# Substitutions in a minibinder against a sugar transporter IIB subunit

The surface covered by the binder was a largely hydrophobic helical patch, bordered by acidic side chains and polar loops. It belonged to subunit IIB of a mannose/fructose/N-acetylgalactosamine phosphotransferase system transporter from Lactobacillales. The binder, 80 residues long, met it mainly through its third and fourth helices.

Target sequence: MNVKLIRIDYRLIHGQVVTKWVKQKNINHIIVINNELASDSFMSDIYEMAAPSEVSVDILHVDQAIANKDDLGDGNILIILKDVKTAYDLINNGFNIEELQIGGLGGENDSVTILPGISVSQNDINLLEEIKNSCKRIYFNTLPSEPVMEIDDVINKYNKNRK

Starting binder: MAEIELTEEEQELFEKLREIVINEDEEELEEFMKEVGVKEFKKLFAYLLFDGDYEGPDEHDEDFDKKIQKFMKIVKENSQ

Modelled complex:
Amino acid sequence: MNVKLIRIDYRLIHGQVVTKWVKQKNINHIIVINNELASDSFMSDIYEMAAPSEVSVDILHVDQAIANKDDLGDGNILIILKDVKTAYDLINNGFNIEELQIGGLGGENDSVTILPGISVSQNDINLLEEIKNSCKRIYFNTLPSEPVMEIDDVINKYNKNRK
Amino acid sequence: MAEIELTEEEQELFEKLREIVINEDEEELEEFMKEVGVKEFKKLFAYLLFDGDYEGPDEHDEDFDKKIQKFMKIVKENSQ
Repeated sequence: MNVKLIRIDYRLIHGQVVTKWVKQKNINHIIVINNELASDSFMSDIYEMAAPSEVSVDILHVDQAIANKDDLGDGNILIILKDVKTAYDLINNGFNIEELQIGGLGGENDSVTILPGISVSQNDINLLEEIKNSCKRIYFNTLPSEPVMEIDDVINKYNKNRK
Repeated sequence: MAEIELTEEEQELFEKLREIVINEDEEELEEFMKEVGVKEFKKLFAYLLFDGDYEGPDEHDEDFDKKIQKFMKIVKENSQ
């Protein structure tokens, strides 16, 4: 098992964004961990069809991912989560996340836009602060070609710009 | 990389789907799903999620993304 990237993106598999990360990290296996999607075969089919044909896709419940945390499959793996809460739940159940990429957060009424496509709420910040010391690195990056922001800078920007 | 490929007929159907999403026309979406059938709809909507022609300098078209997310909810409700 070779996990190359763990990415939070509220849109899951979407547009050219995922394809660019697939190329950058030489990914051949995408694992989506999301309870709602894993229980919805109609939408799961759509997301599986949206992936490149050379890339296998598995869509798992959180409990399935935890139960198989040491053997999620072969190849170069991209793990995609929809939100910070899922990462929090995985970590609290013994799923090892050394580096976490935040690539997309949709935001709420009180959110602060950190980067294009990444709007961070107070709840997101609270959860990130809870897991920050369990990860060696948390960083924000939309596309491989765009600037990276590290977690401490994002927290500072949020606190400076919150209402 | 192999991507979803559309025939000329499917490209015309895809353009209709894009217009339905842009106009936020929920009733026309439901009619469209019925007319093209489940298998064809899944293919066209998967292609929409990738947006094969979406290569602008700002890949974060938040307004269009919101419309897609809205319609994913409608698709879920109609798929049972």

All structures and outcomes described here came from computation, and none from experiment. Each mutant was compared with the reference, the best design up to that point, which was initially the starting binder. Substitutions always refer to the binder.

## The third helix and the flanking positions

The first mutant combined Lys42Asp and Phe50Ser. Lys42 had lain against target Phe42, Asp45 and Ile46, forming a salt bridge with the aspartate, while Phe50 had touched target Gly15 and Ala50. Predicted affinity fell. Asp42 kept the hydrophobic contacts but lost the bridge, and Ser50 hardly reached the target. Placing one carboxylate near another was a plausible cost, although the two substitutions were not tested separately.

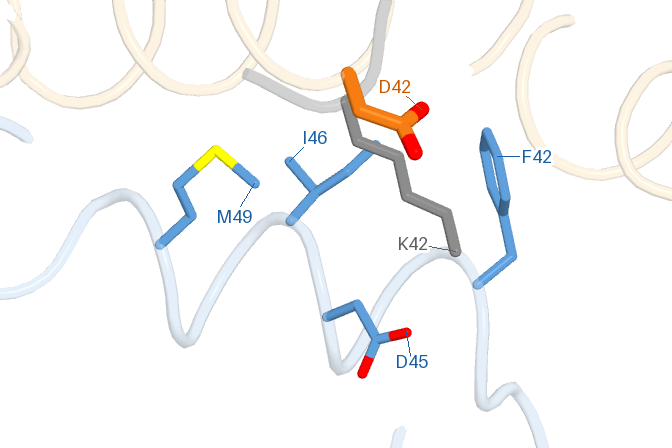
Lys42Asp beside target Phe42, Asp45, Ile46 and Met49, with the old side chain gray, the new one orange and target residues blue. Only one of the repeated predictions is pictured each time, with dashes for its possible hydrogen bonds; the text follows the consensus of the predictions, so the two can differ.

Met1Leu was paired with His60Trp. Met1 had rested on target Thr19, Lys23 and Pro52, whereas His60 had no stable partner. For predicted binding, the pair was inconsequential. Leu1 lost its hold and Trp60 reached target Arg11 and Gly117, so either the changes offset each other or neither loop contact mattered much.

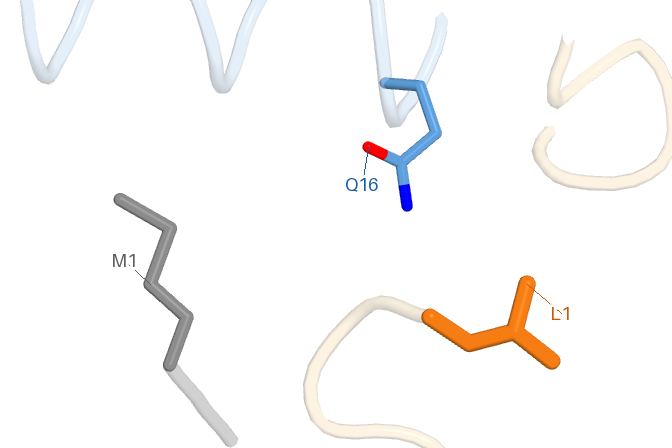
Met1Leu near target Gln16, with the old binder superimposed on the new pose.

Ser79Ala was examined at a fourth-helix position touching target Phe42. Modelled binding was unaffected. Alanine maintained the contact, suggesting that the serine hydroxyl was dispensable.

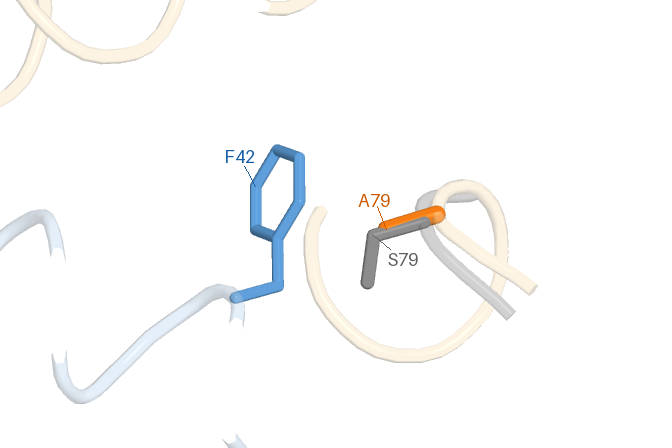
Ser79Ala beside target Phe42.

Phe50Tyr added a hydroxyl to the ring that met target Gly15 and Ala50. Its predicted binding was judged equivalent. Tyr50 only grazed the target, while binder Leu49 gained contact with target Ala50 and binder His60 hydrogen-bonded to target Arg11. Close aromatic packing at position 50 appeared unnecessary.

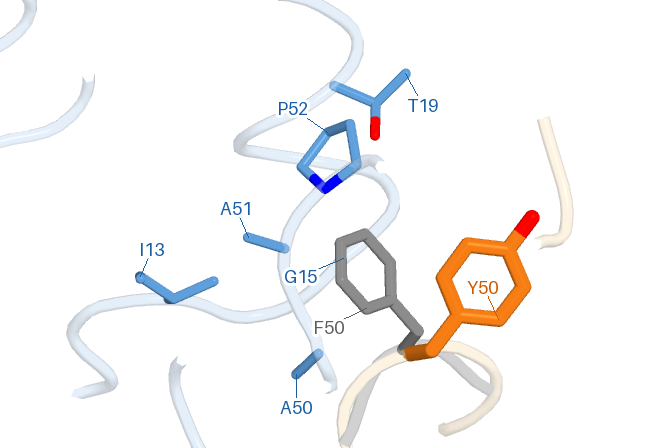
Phe50Tyr among target Gly15, Thr19, Ala50 and Pro52.

Leu49Phe enlarged a residue that had leaned on target Tyr47 and made a backbone-to-backbone hydrogen bond with target Gly15. The modelled binder held the target less firmly. Phe49 touched target Ile46 and Tyr47, and a hydrogen bond involving the backbone linked it to target Arg11, but the Gly15 bond was gone. The rigid ring probably fitted this space less well than leucine.

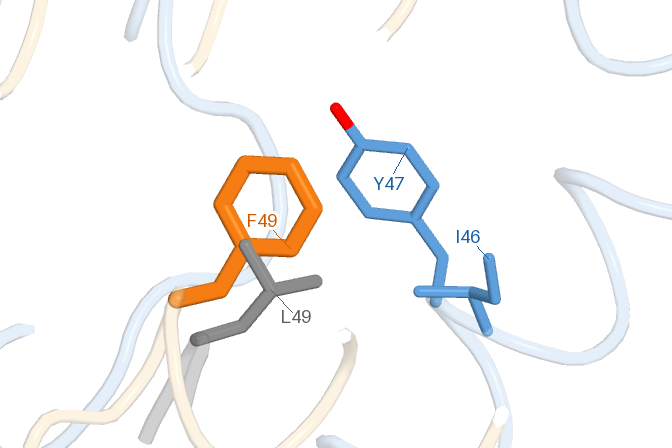
Leu49Phe against target Ile46 and Tyr47.

## Around the target's helical patch

Lys43Phe and Ser79Val made two sites more hydrophobic, the first facing target Met49 and the second target Phe42. Afterward, the binder was expected to bind as before. Both new residues kept the same partners, and binder Leu49 again reached target Ala50. Extra nonpolar bulk at these sites apparently offered little.

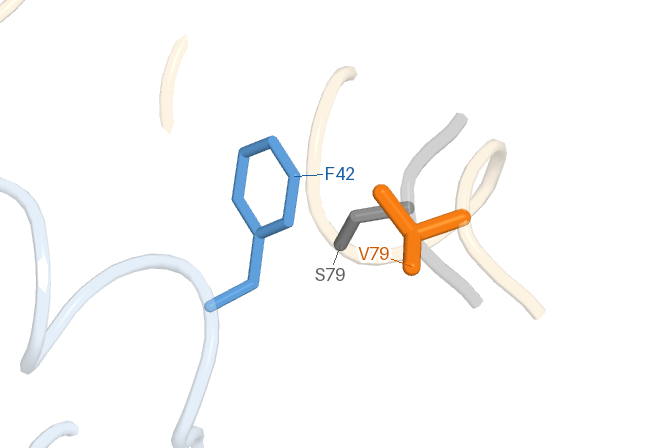
Ser79Val beside target Phe42.

The next mutant carried Lys76Met and Ser79Thr. Lys76 had formed a salt bridge with target Glu36 and touched target Asp40, while Ser79 adjoined target Phe42. Predicted affinity rose, and this mutant became the reference. Met76 gave up the bridge but lay along target Glu36, Asp40 and Met43, and Thr79 stayed on Phe42. Elsewhere, binder Gln69 hydrogen-bonded to target Lys82 and binder Leu49 met target Ala50. Methionine may have extended the hydrophobic core, though its contribution could not be separated from that of threonine.

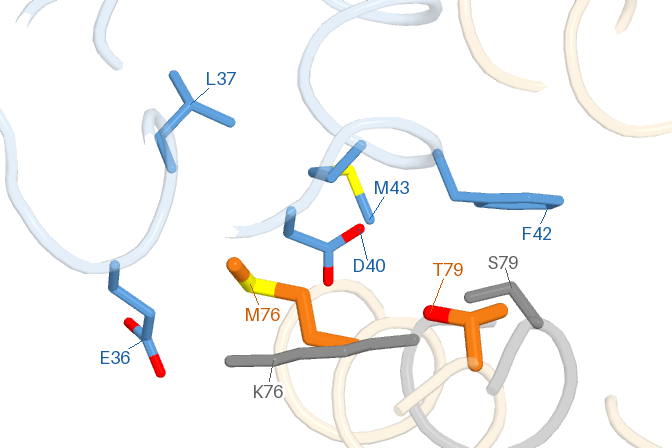
Lys76Met and Ser79Thr with target Glu36, Leu37, Asp40, Phe42 and Met43.

Lys39Glu was combined with Phe50Gln. Lys39 had no persistent contact, and in this reference Phe50 touched target Gly15. For predicted binding, the combination was beneficial, and both substitutions were carried forward. Gln50 lay against target Ala50 and hydrogen-bonded to its backbone, while binder Glu3 bonded to the backbone of target Ser53. Glutamine plausibly supplied a polar bond that serine and tyrosine had not. Glu39 made no steady contact, but an indirect contribution remained possible.

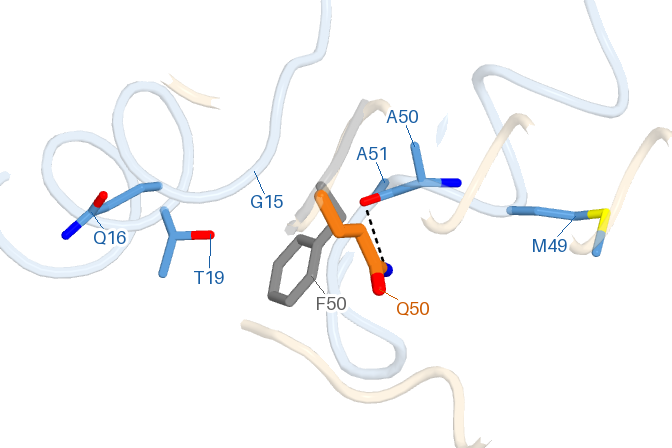
Phe50Gln among target Gly15, Gln16, Thr19, Met49 and Ala50.

## The loops and the rim

Leu49Val was examined together with Asp53Glu. Leu49 had contacted target Tyr47 and Ala50 and bonded to the backbone of target Gly15, which Asp53 also touched. Modelled binding was diminished. Val49 retained all those partners, whereas Glu53 had none. Either the lost loop contact or a poorer fit of the short, branched valine, which also favors helices less than leucine does, could have been responsible.

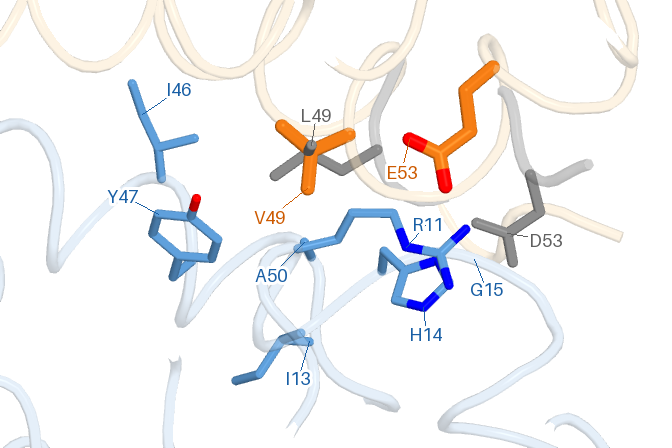
Leu49Val and Asp53Glu near target His14, Gly15, Tyr47 and Ala50.

Glu55Asp shortened a side chain hydrogen-bonded to target Gln16, and Gln80Arg replaced one that brushed target Asp40. This mutant's predicted binding was judged equivalent. Asp55 lost its contact, Arg80 only skimmed target Glu36, and binder Thr79 lost a hydrogen bond to target Asp40. These peripheral bonds probably contributed little, as is common where water competes for them.

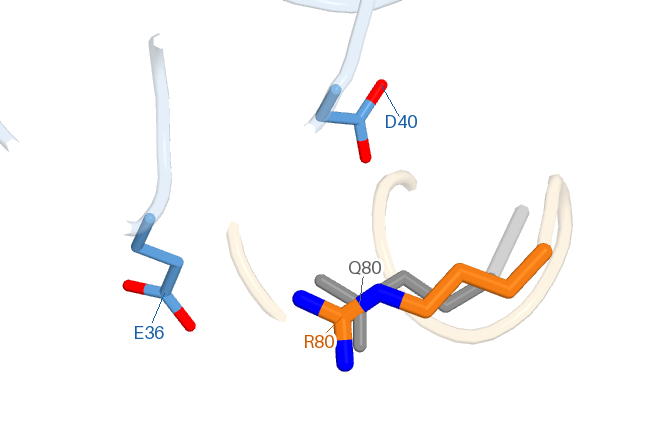
Gln80Arg near target Glu36 and Asp40.

Met1Ser altered the amino terminus, which in this reference only just reached target Thr19. The modelled binder held the target just as firmly. Ser1 had no lasting contact, consistent with a terminus that bore little load.

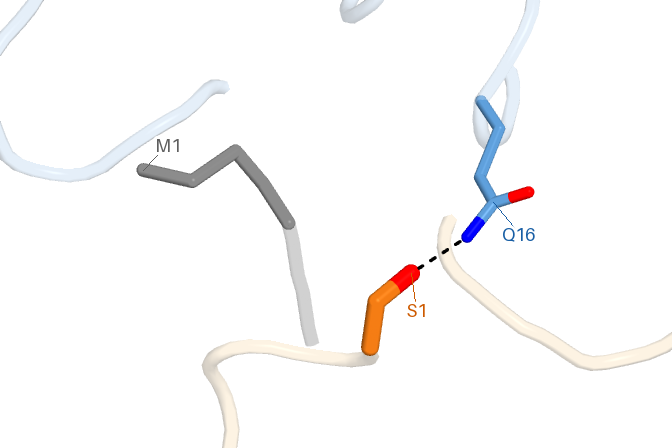
Met1Ser near target Gln16, with the old binder superimposed on the new pose.

## The fourth helix and its neighbors

Val38Ile and Gln69Phe enlarged residues that touched target Phe42 and Tyr10, respectively. After these substitutions, the binder was expected to bind more loosely. Ile38 remained on Phe42, and Phe69 met target Tyr10 and Arg11, but binder Lys66 left target Gly106 and binder Thr79 lost its bond to target Asp40. The ring may have disturbed the seating of the helix against these polar loops, although crowding by isoleucine could not be excluded.

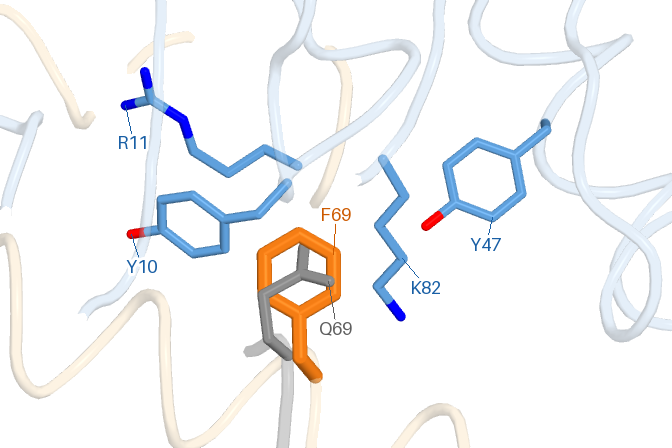
Gln69Phe among target Tyr10, Arg11, Tyr47 and Lys82.

Glu62Asp shortened a residue that had touched target Pro116 and Gly117 and hydrogen-bonded to the glycine backbone. Predicted affinity held steady. Asp62 bonded to target Tyr10 instead, apparently an even exchange, and the bond from binder Thr79 to target Asp40 again disappeared.

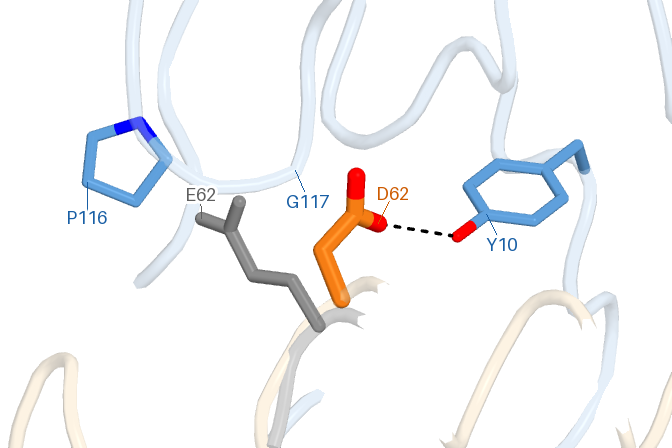
Glu62Asp with target Tyr10, Pro116 and Gly117.

Met72Glu placed a charge where methionine had nestled against target Met43 and Tyr47. For predicted binding, the substitution was beneficial, and the mutant became the reference. Glu72 preserved both contacts and added a hydrogen bond to Tyr47. Its methylene groups probably served for packing while its carboxylate accepted a bond from the tyrosine hydroxyl. Elsewhere, an unfavorable approach of binder Glu3 to target Glu54 vanished, as did the bond between binder Thr79 and target Asp40.

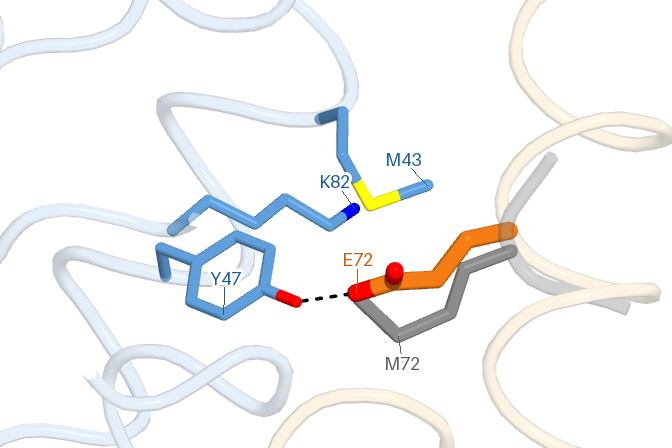
Met72Glu with target Met43, Tyr47 and Lys82.

## The amino terminus and the polar edge

Ala2His and Glu9Asp were examined at two positions without stable target contacts. Modelled binding was unaffected. Neither new residue engaged the target, which probably explained the indifference.

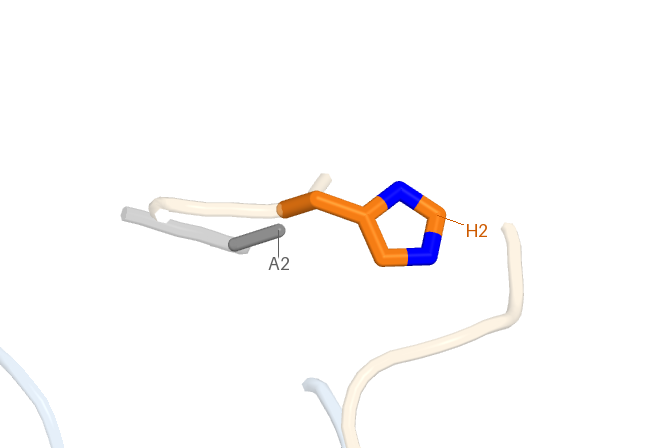
Ala2His, with no target residue close enough to be drawn.

Met1Leu was next joined by Asp65Tyr. Met1 had touched target Thr19, and Asp65 had formed a salt bridge with target Arg11. Predicted binding was judged worse. Leu1 moved to target Pro52, while Tyr65 lay against target Tyr10 and Arg11 and bonded to the arginine backbone. Binder Met76 reached target Leu37, but the salt bridge was lost, along with the links from binder Lys66 to target Gly106 and from binder Gln69 to target Lys82. Since position 1 had tolerated change before, the tyrosine was the likelier cause.

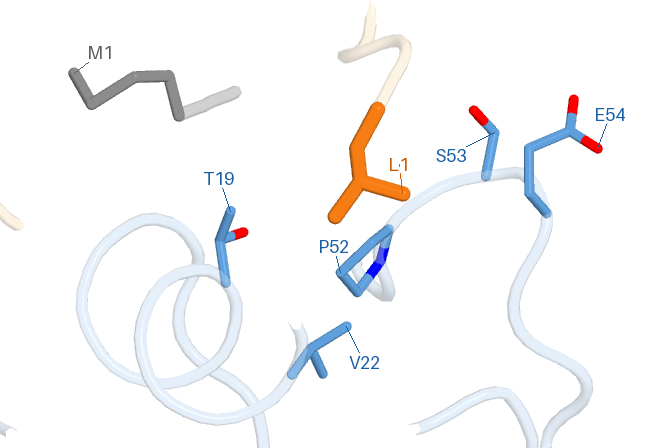
Met1Leu near target Thr19, Val22, Pro52, Ser53 and Glu54.

Met1Leu was also paired with Glu62Asp. Met1 had rested on target Thr19, and Glu62 now only brushed target Tyr10 and Ser119. The modelled binder held the target just as firmly. Leu1 again met target Pro52, and Asp62 bonded to target Tyr10. This tolerance of leucine strengthened the inference that Asp65Tyr had caused the preceding decline.

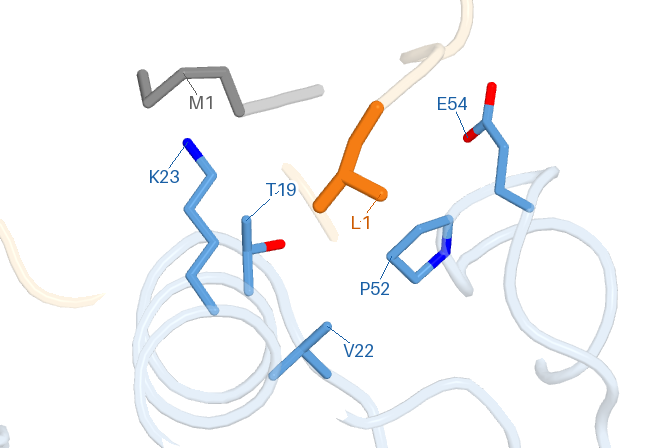
Met1Leu near target Thr19, Val22, Lys23, Pro52 and Glu54.

Glu3Phe and His60Asp replaced two loop residues that lacked steady partners. Afterward, the binder was expected to bind as before. Phe3 settled on target Thr19 and Pro52, and binder Ala2 made a backbone hydrogen bond with target Ser53. Asp60 remained free, and binder Gln80 lost a bond to target Asp40. New contacts on a presumably mobile terminus seemed to bring little net gain.

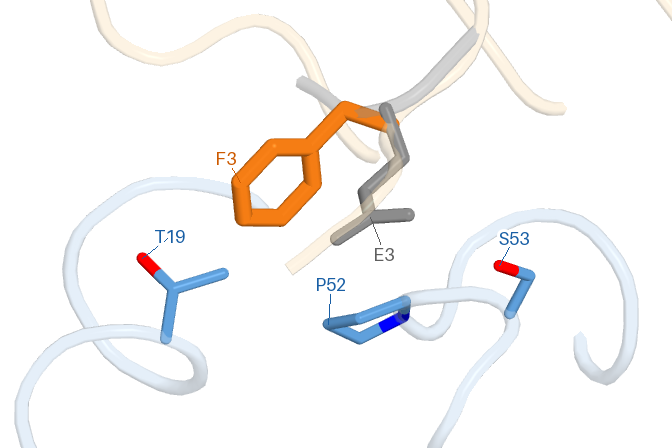
Glu3Phe against target Thr19, Pro52 and Ser53.

## The interface as a whole

The best design was the Met72Glu mutant, which also carried Lys39Glu, Phe50Gln, Lys76Met and Ser79Thr. It was predicted to bind far better than the starting binder, and its interface was modelled with confidence.

Final binder: MAEIELTEEEQELFEKLREIVINEDEEELEEFMKEVGVEEFKKLFAYLLQDGDYEGPDEHDEDFDKKIQKFEKIVMENTQ

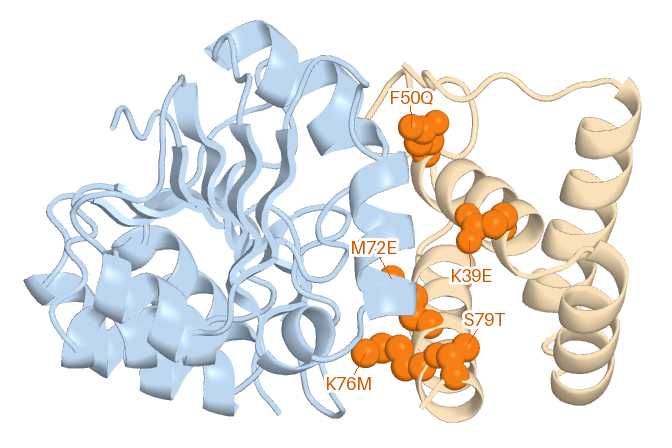
The final complex, with the target pale blue, the binder pale orange and side chains that differ from the start shown as orange spheres.

The predictions favored a hydrophobic center over target Phe42, Met43, Ile46, Tyr47 and Met49, covered by binder Val38, Phe41, Phe45, Ala46, Leu49, Val75 and Met76. Several of these residues were never varied, so their importance was inferred from contacts alone. Leucine was preferred to phenylalanine at position 49, and possibly to valine, while position 79 accepted several small side chains.

Around that center, the predictions favored side chains able both to pack and to hydrogen-bond: glutamate at 72 for target Tyr47 and, less certainly, glutamine at 50 for the target Ala50 backbone. They also supported keeping binder Lys42 opposite target Asp45, binder Asp65 opposite target Arg11, and binder Gln69 near target Tyr10 and Lys82. An acid at 42 and aromatic rings at 65 or 69 appeared best avoided, although each was tested only alongside another substitution. Changes at the termini and at positions 55, 60 and 62 offered no predicted advantage.